Client: How does a small helical binder grip a surface where aromatic and aliphatic side chains lie among charged ones? My target is a phage integrase SAM-like domain-containing protein from Bacillales.

The target sequence is: MELAKGEGKELAHRGTTFADFFEHWIYLVKVNDVKETTFQNYVRTLGIVRNLFQDIQLKDLNDIVVQKKIDEYAKTHSRKTTHEVLRKIKTSLRDAYARGYIANDFARLVKTRGENPPK

The starting minibinder, 76 residues long, is: DDFNFFLFLSEALEVVRRLVEAGVRPSRDELKDLIARIYRKYFGNPPSPDDSEDFRNAARFLIRLYAYLAREKAAQ

Predicted starting complex, target first:
Amino acid sequence: MELAKGEGKELAHRGTTFADFFEHWIYLVKVNDVKETTFQNYVRTLGIVRNLFQDIQLKDLNDIVVQKKIDEYAKTHSRKTTHEVLRKIKTSLRDAYARGYIANDFARLVKTRGENPPK
Amino acid sequence: DDFNFFLFLSEALEVVRRLVEAGVRPSRDELKDLIARIYRKYFGNPPSPDDSEDFRNAARFLIRLYAYLAREKAAQ
């Protein structure tokens, strides 16, 4: 029996916040990673996610909400920093979709603030 | 098993966050013992915590996370 699928639906059913999901996800991707700088970057991103998304539940997340939060973050951070944060957020959301935690793969629709047509 | 592990990890993460918020500064051994007590709540014997690769990986992760969060709070 595929316990991972059951656990995924159970987690979404309980109304897990996106920030709590992201925290668990860091463990999943970093359990075998020994590089300190990579670890610190993911944990720094967790702090950003907690600040931006607070108690927003994973089931209530969509591209519009994520885009709005990233645009807020971009107002006080460089384009490079914003892109790196968004990349990790998008990777976590694609995993959430693949695991059945969210119904739609909406992460593709979110863009880094300030991306203009060819500069 | 996998469900119990996520419950263990969720509880252990909450404890780490609360230790940081309260300004409690356990030693590495004290923090590991606390994490082991939570692990035993969900897994008992066997496996002993130290004999489990899952426990060792989780403890390493949680201890590193605590150190980072405590340092960030102290800098603020």

Consultant: It has to cover the greasy groups without cutting charges off from water or a partner. The structures and outcomes we discuss are computed by a model, so they are plausible but unverified by measurement.

Client: What does Asp2Glu/Asp50Glu do?

Consultant: It outperforms the starting design in silico and becomes the baseline. Both changes lengthen an acidic side chain. Binder position 2, in helix 1, stays near the like-charged target Glu7, and loop position 50 has no steady target contact either way. The contacts leave the gain unexplained.

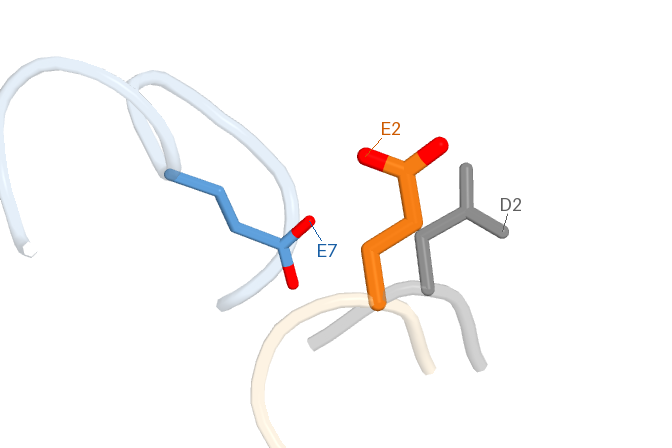
Asp2Glu beside target Glu7, with the old side chain gray, the new one orange and target residues blue. Here and below, any dashes link polar atoms that lie close in one sampled model; the text counts only contacts that most of the models share.

Client: What about Glu72Phe, in helix 3?

Consultant: That variant underperforms badly in silico. Binder Glu72 has no lasting contact with the target, yet with phenylalanine the model cannot place the binder reliably. Trading an exposed charge for a greasy ring may disturb the binder itself, but that is conjecture.

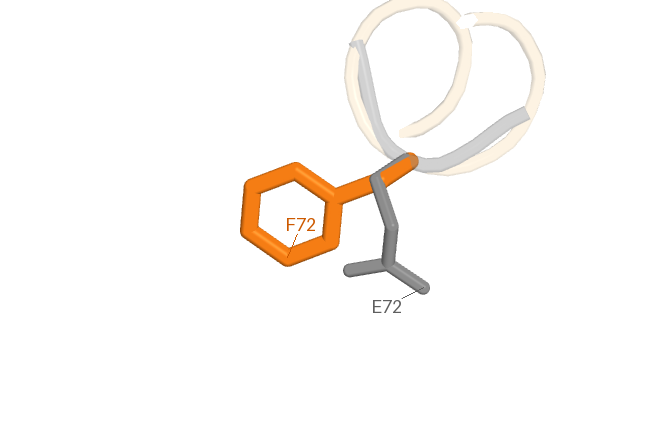
Glu72Phe laid onto the earlier design's pose, with no target residue close enough to draw.

Client: And Leu65Ala, in the same helix?

Consultant: It underperforms the baseline in silico. Binder Leu65 rests against target Phe39 and Val43, and with alanine the docking becomes uncertain. A lone methyl group is probably too small to cover that hydrophobic patch.

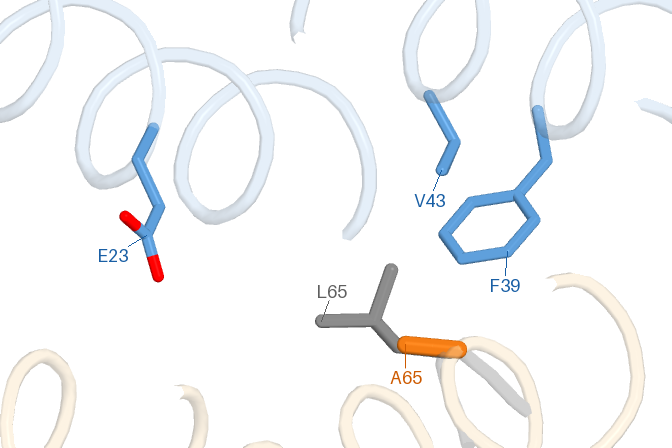
Leu65Ala with target Glu23, Phe39 and Val43.

Client: How does Leu13Asn/Arg64Met fare?

Consultant: In silico it underperforms by a wide margin. Binder Leu13 lies against target Glu23 and His24, while binder Arg64 forms a salt bridge with target Glu36 and leans on Phe39. The variant has no dependable binding geometry. Methionine cannot keep the salt bridge, a plausible cost, though asparagine may share the blame.

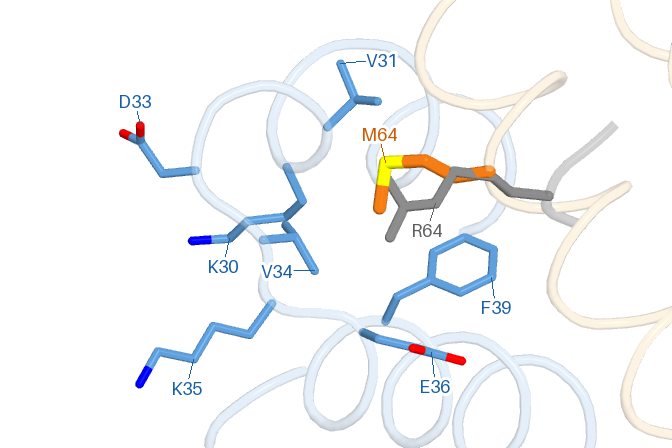
Arg64Met with target residues including Val34, Glu36 and Phe39.

Client: Suppose we make Leu9Trp/Asn57Trp?

Consultant: The pair underperforms severely in silico. Binder Leu9 sits against target His24 and Tyr27, and binder Asn57, in helix 3, grazes target Tyr27 and Asn32. With tryptophans there, the model settles on no clear complex. The large rings may crowd the space around target Tyr27, and either could be responsible.

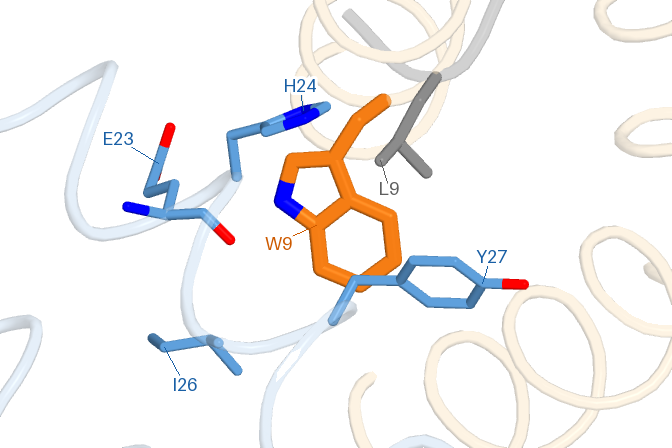
Leu9Trp with target Glu23, His24, Ile26 and Tyr27.

Client: What happens with Leu13Ala?

Consultant: It outperforms the baseline in silico and is carried forward. Alanine only brushes target Glu23, where leucine covers Glu23 and His24, but binder Phe6 gains contact with target Thr16 and Asp20. Removing bulk may let helix 1 settle more favorably.

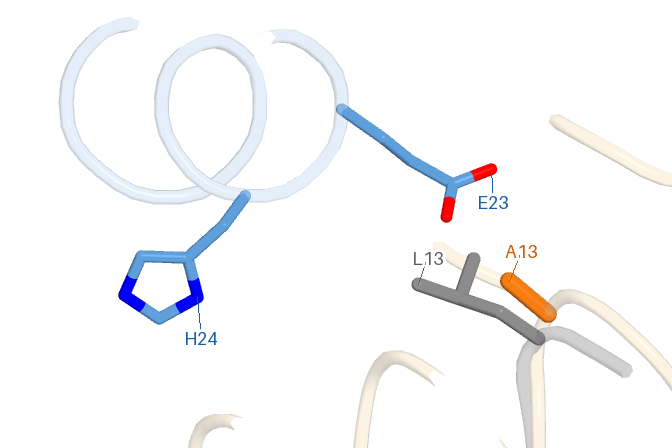
Leu13Ala with target Glu23 and His24.

Client: What do you make of Leu9Ile/Leu69Ala?

Consultant: This one underperforms in silico. Isoleucine keeps the contacts with target His24 and Tyr27, while alanine loses a light touch on target Val43. Binder Asn57 gains a hydrogen bond to target Asn32 but leaves Tyr27, and binder Phe6 leaves target Asp20. Isoleucine's branching or alanine's smaller surface could loosen the fit.

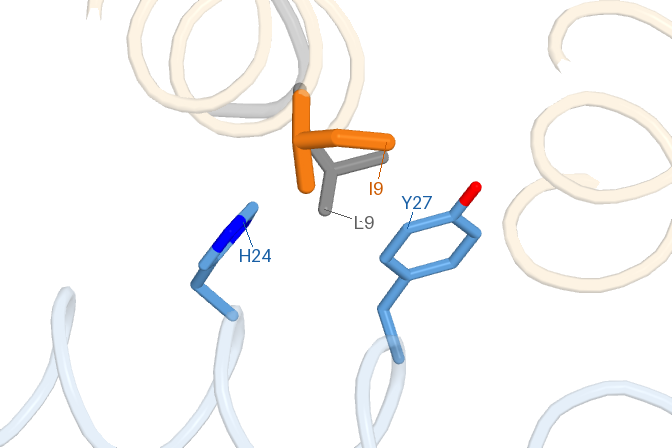
Leu9Ile with target His24 and Tyr27.

Client: And Ala58Met/Arg60Gln, both in helix 3?

Consultant: Together they underperform heavily in silico. Methionine presses against target Tyr27, which alanine only skims, and glutamine gives up arginine's faint contact with target Asn32. Binder Arg71 even gains a salt bridge to target Glu36. Crowding or the lost positive charge might matter, but the contacts offer no clear cause.

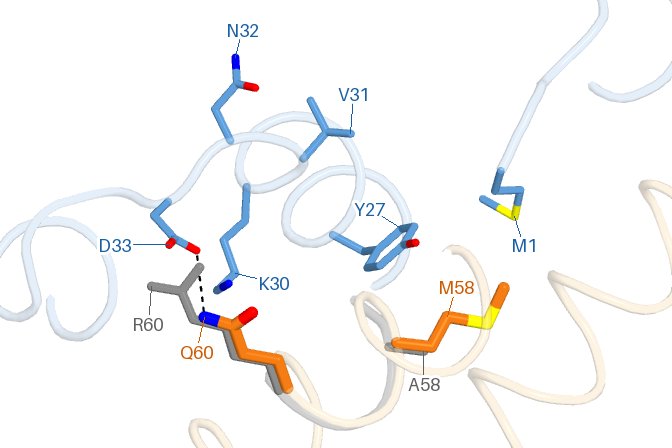
Arg60Gln and Ala58Met with target residues including Tyr27, Val31 and Asn32.

Client: How about Leu65Val?

Consultant: It performs on a par with the baseline in silico, so leucine stays. In this baseline leucine contacts target Val43, and valine reaches both Phe39 and Val43. Given the alanine result, the position seems to need some aliphatic bulk, with latitude in shape.

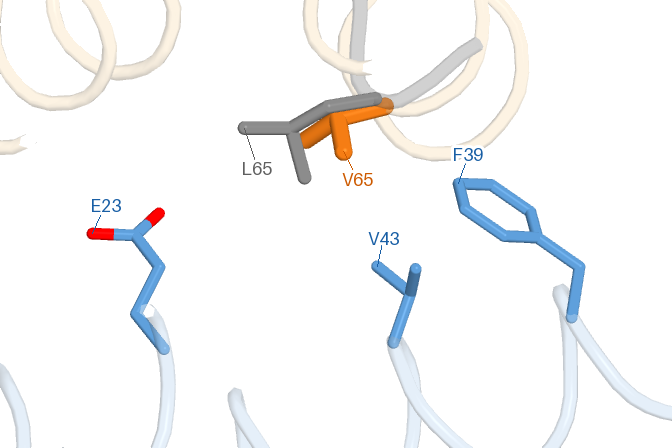
Leu65Val with target Glu23, Phe39 and Val43.

Client: What comes of Glu2Phe/Asn57Ala?

Consultant: The variant underperforms sharply in silico. At binder position 2, glancing contacts with target Lys9 and Tyr101 give way to a ring against Leu11 and His24. Alanine at 57 keeps target Tyr27 but loses Val31. The added hydrophobic contact brings no net gain, and the two changes cannot be separated.

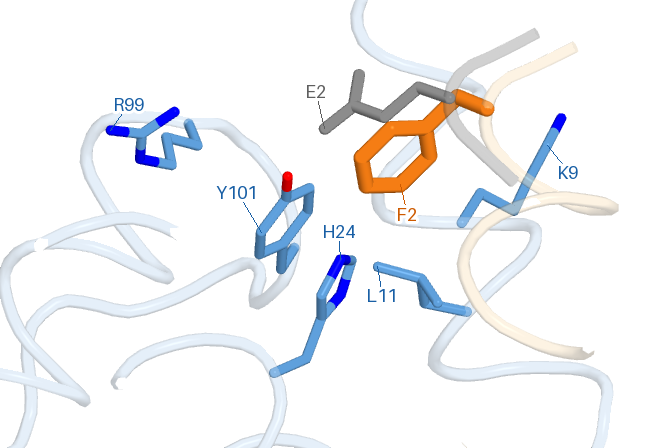
Glu2Phe with target Lys9, Leu11, His24, Arg99 and Tyr101.

Client: And Phe6Trp/Phe61Asp?

Consultant: It underperforms greatly in silico. Binder Phe6 nestles among target His13, Thr16, Asp20, Phe21 and His24, and binder Phe61 covers target Ile26, Tyr27 and Phe39. The variant's placement is unresolved. Burying aspartate against a hydrophobic patch is probably costly, and tryptophan may also be too large for its niche.

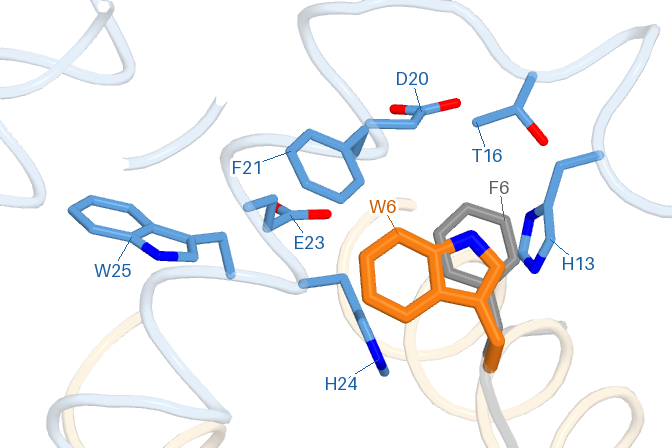
Phe6Trp laid onto the earlier design's pose, with target residues including Thr16, Asp20, Phe21 and His24.

Client: Where does Glu2Leu/Phe6Leu land?

Consultant: It underperforms in silico, far behind the baseline. Binder Glu2 only grazes the target while Phe6 is well surrounded, and with both replaced no trustworthy arrangement emerges. Leucine may fill the niche beside target Phe21 and His24 less well than a flat ring. However, both variants with a hydrophobic residue at binder position 2 fare poorly, so that change could contribute.

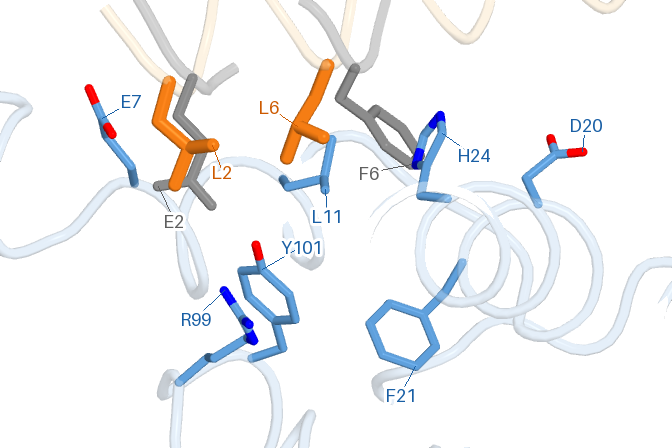
Phe6Leu and Glu2Leu with target residues including Glu7, Leu11, Phe21 and His24.

Client: What about Phe3Leu/Ser10Thr, in helix 1?

Consultant: This pair outperforms the baseline in silico and replaces it. Leucine meets target Leu11 and Arg14, whereas phenylalanine meets Ala12. Threonine makes firmer contact than serine with target Asp20, which binder Phe6 relinquishes. A flexible aliphatic chain and an extra methyl may fit this surface more closely, though neither earns the credit alone.

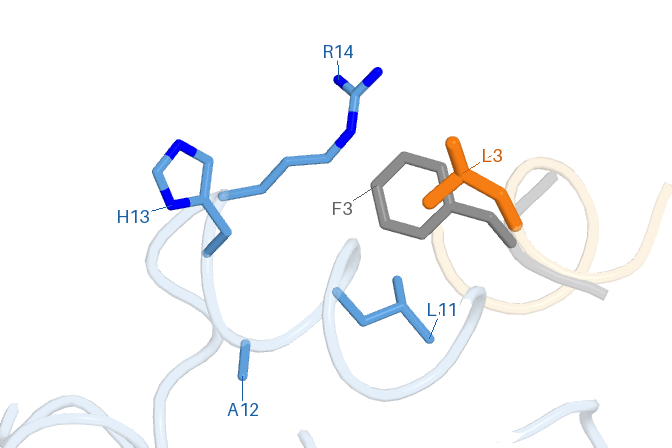
Phe3Leu with target Leu11, Ala12, His13 and Arg14.

Client: How does Arg60Lys/Tyr68Thr do?

Consultant: It outperforms in silico, and both changes join the baseline. Lysine keeps the charge but drops arginine's hydrogen bond to target Asn32, while threonine retains tyrosine's contacts with target Gln40 and Val43. Binder Arg64 gains a hydrogen bond to the backbone of target Val34, and binder Ala13 and Leu69 close onto target Glu23 and Val43, respectively. Smaller side chains may allow a closer approach.

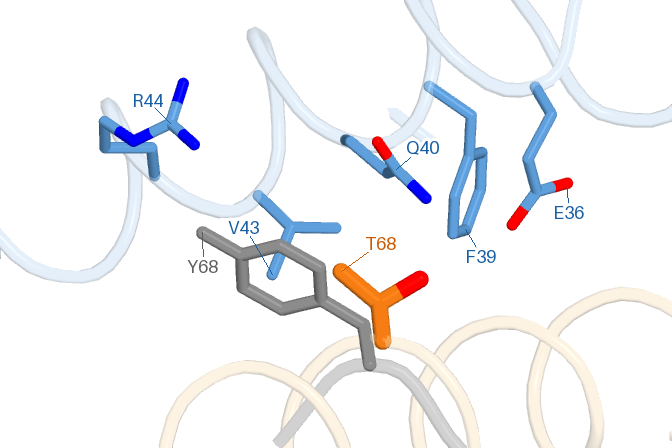
Tyr68Thr with target Glu36, Phe39, Gln40, Val43 and Arg44.

Client: And Tyr42His/Glu72Phe?

Consultant: In silico, that underperforms by a long way. Binder Tyr42, in helix 2, has no persistent target contact, and binder Glu72 now lightly touches target Gln40, Val43 and Arg44. The model cannot dock the variant convincingly. Glu72Phe is the likelier cause, given its earlier result alone.

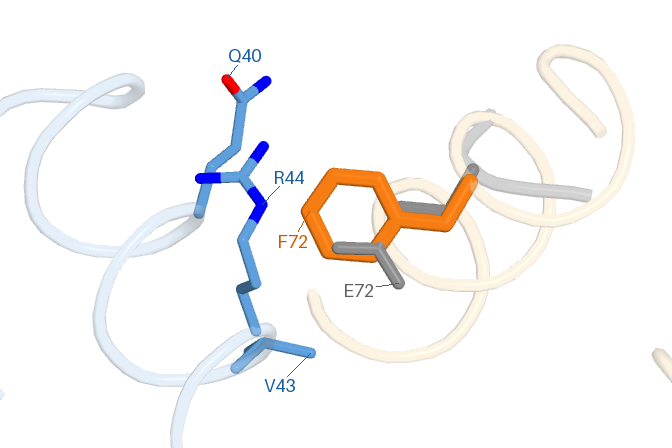
Glu72Phe laid onto the earlier design's pose, with target Gln40, Val43 and Arg44.

Client: What of Gly23Asp/Glu72Phe?

Consultant: It underperforms steeply in silico. Binder Gly23 is a loop residue with no stable target contact, and Glu72 skirts the interface. The variant's position on the target is again unclear. Losing glycine could strain the loop, but phenylalanine at 72 recurs in poor results.

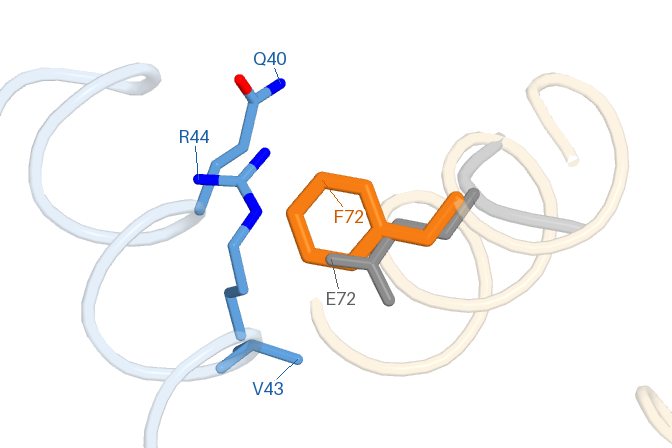
Glu72Phe in this variant, overlaid on the earlier pose beside target Gln40, Val43 and Arg44.

Client: Which design is best overall?

Consultant: The one carrying Asp2Glu/Phe3Leu/Ser10Thr/Leu13Ala/Asp50Glu/Arg60Lys/Tyr68Thr. It far outperforms the starting design in silico, with a confidently predicted interface.

Its sequence is: DELNFFLFLTEAAEVVRRLVEAGVRPSRDELKDLIARIYRKYFGNPPSPEDSEDFRNAAKFLIRLYATLAREKAAQ

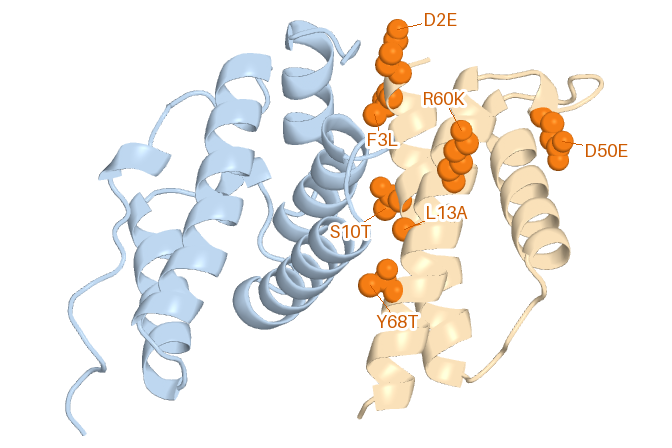
The whole final complex, with the target pale blue, the binder pale orange and side chains that differ from the start as orange spheres.

Client: So what does this target want from a binder?

Consultant: The predictions favor a hydrophobic face built from helices 1 and 3. Binder Phe6 lies against target Leu11, Thr16, Phe21 and His24, and binder Phe61 covers target Ile26, Tyr27 and Phe39. Binder Phe5 and Leu9 also meet target Tyr27, while medium aliphatic side chains at 65 and 69 cover target Val43. At the edges, binder Arg17 and Arg64 pair with target Glu23 and Glu36, respectively.

Around that core, the predictions favor modest side chains: alanine at binder position 13 and, on evidence from paired changes, leucine at 3, threonine at 10 and 68, and lysine at 60. The clearest things to avoid are alanine at 65 and phenylalanine at 72. More tentatively, avoid replacing either central phenylalanine or Arg64, adding bulk around target Tyr27, or making binder position 2 hydrophobic.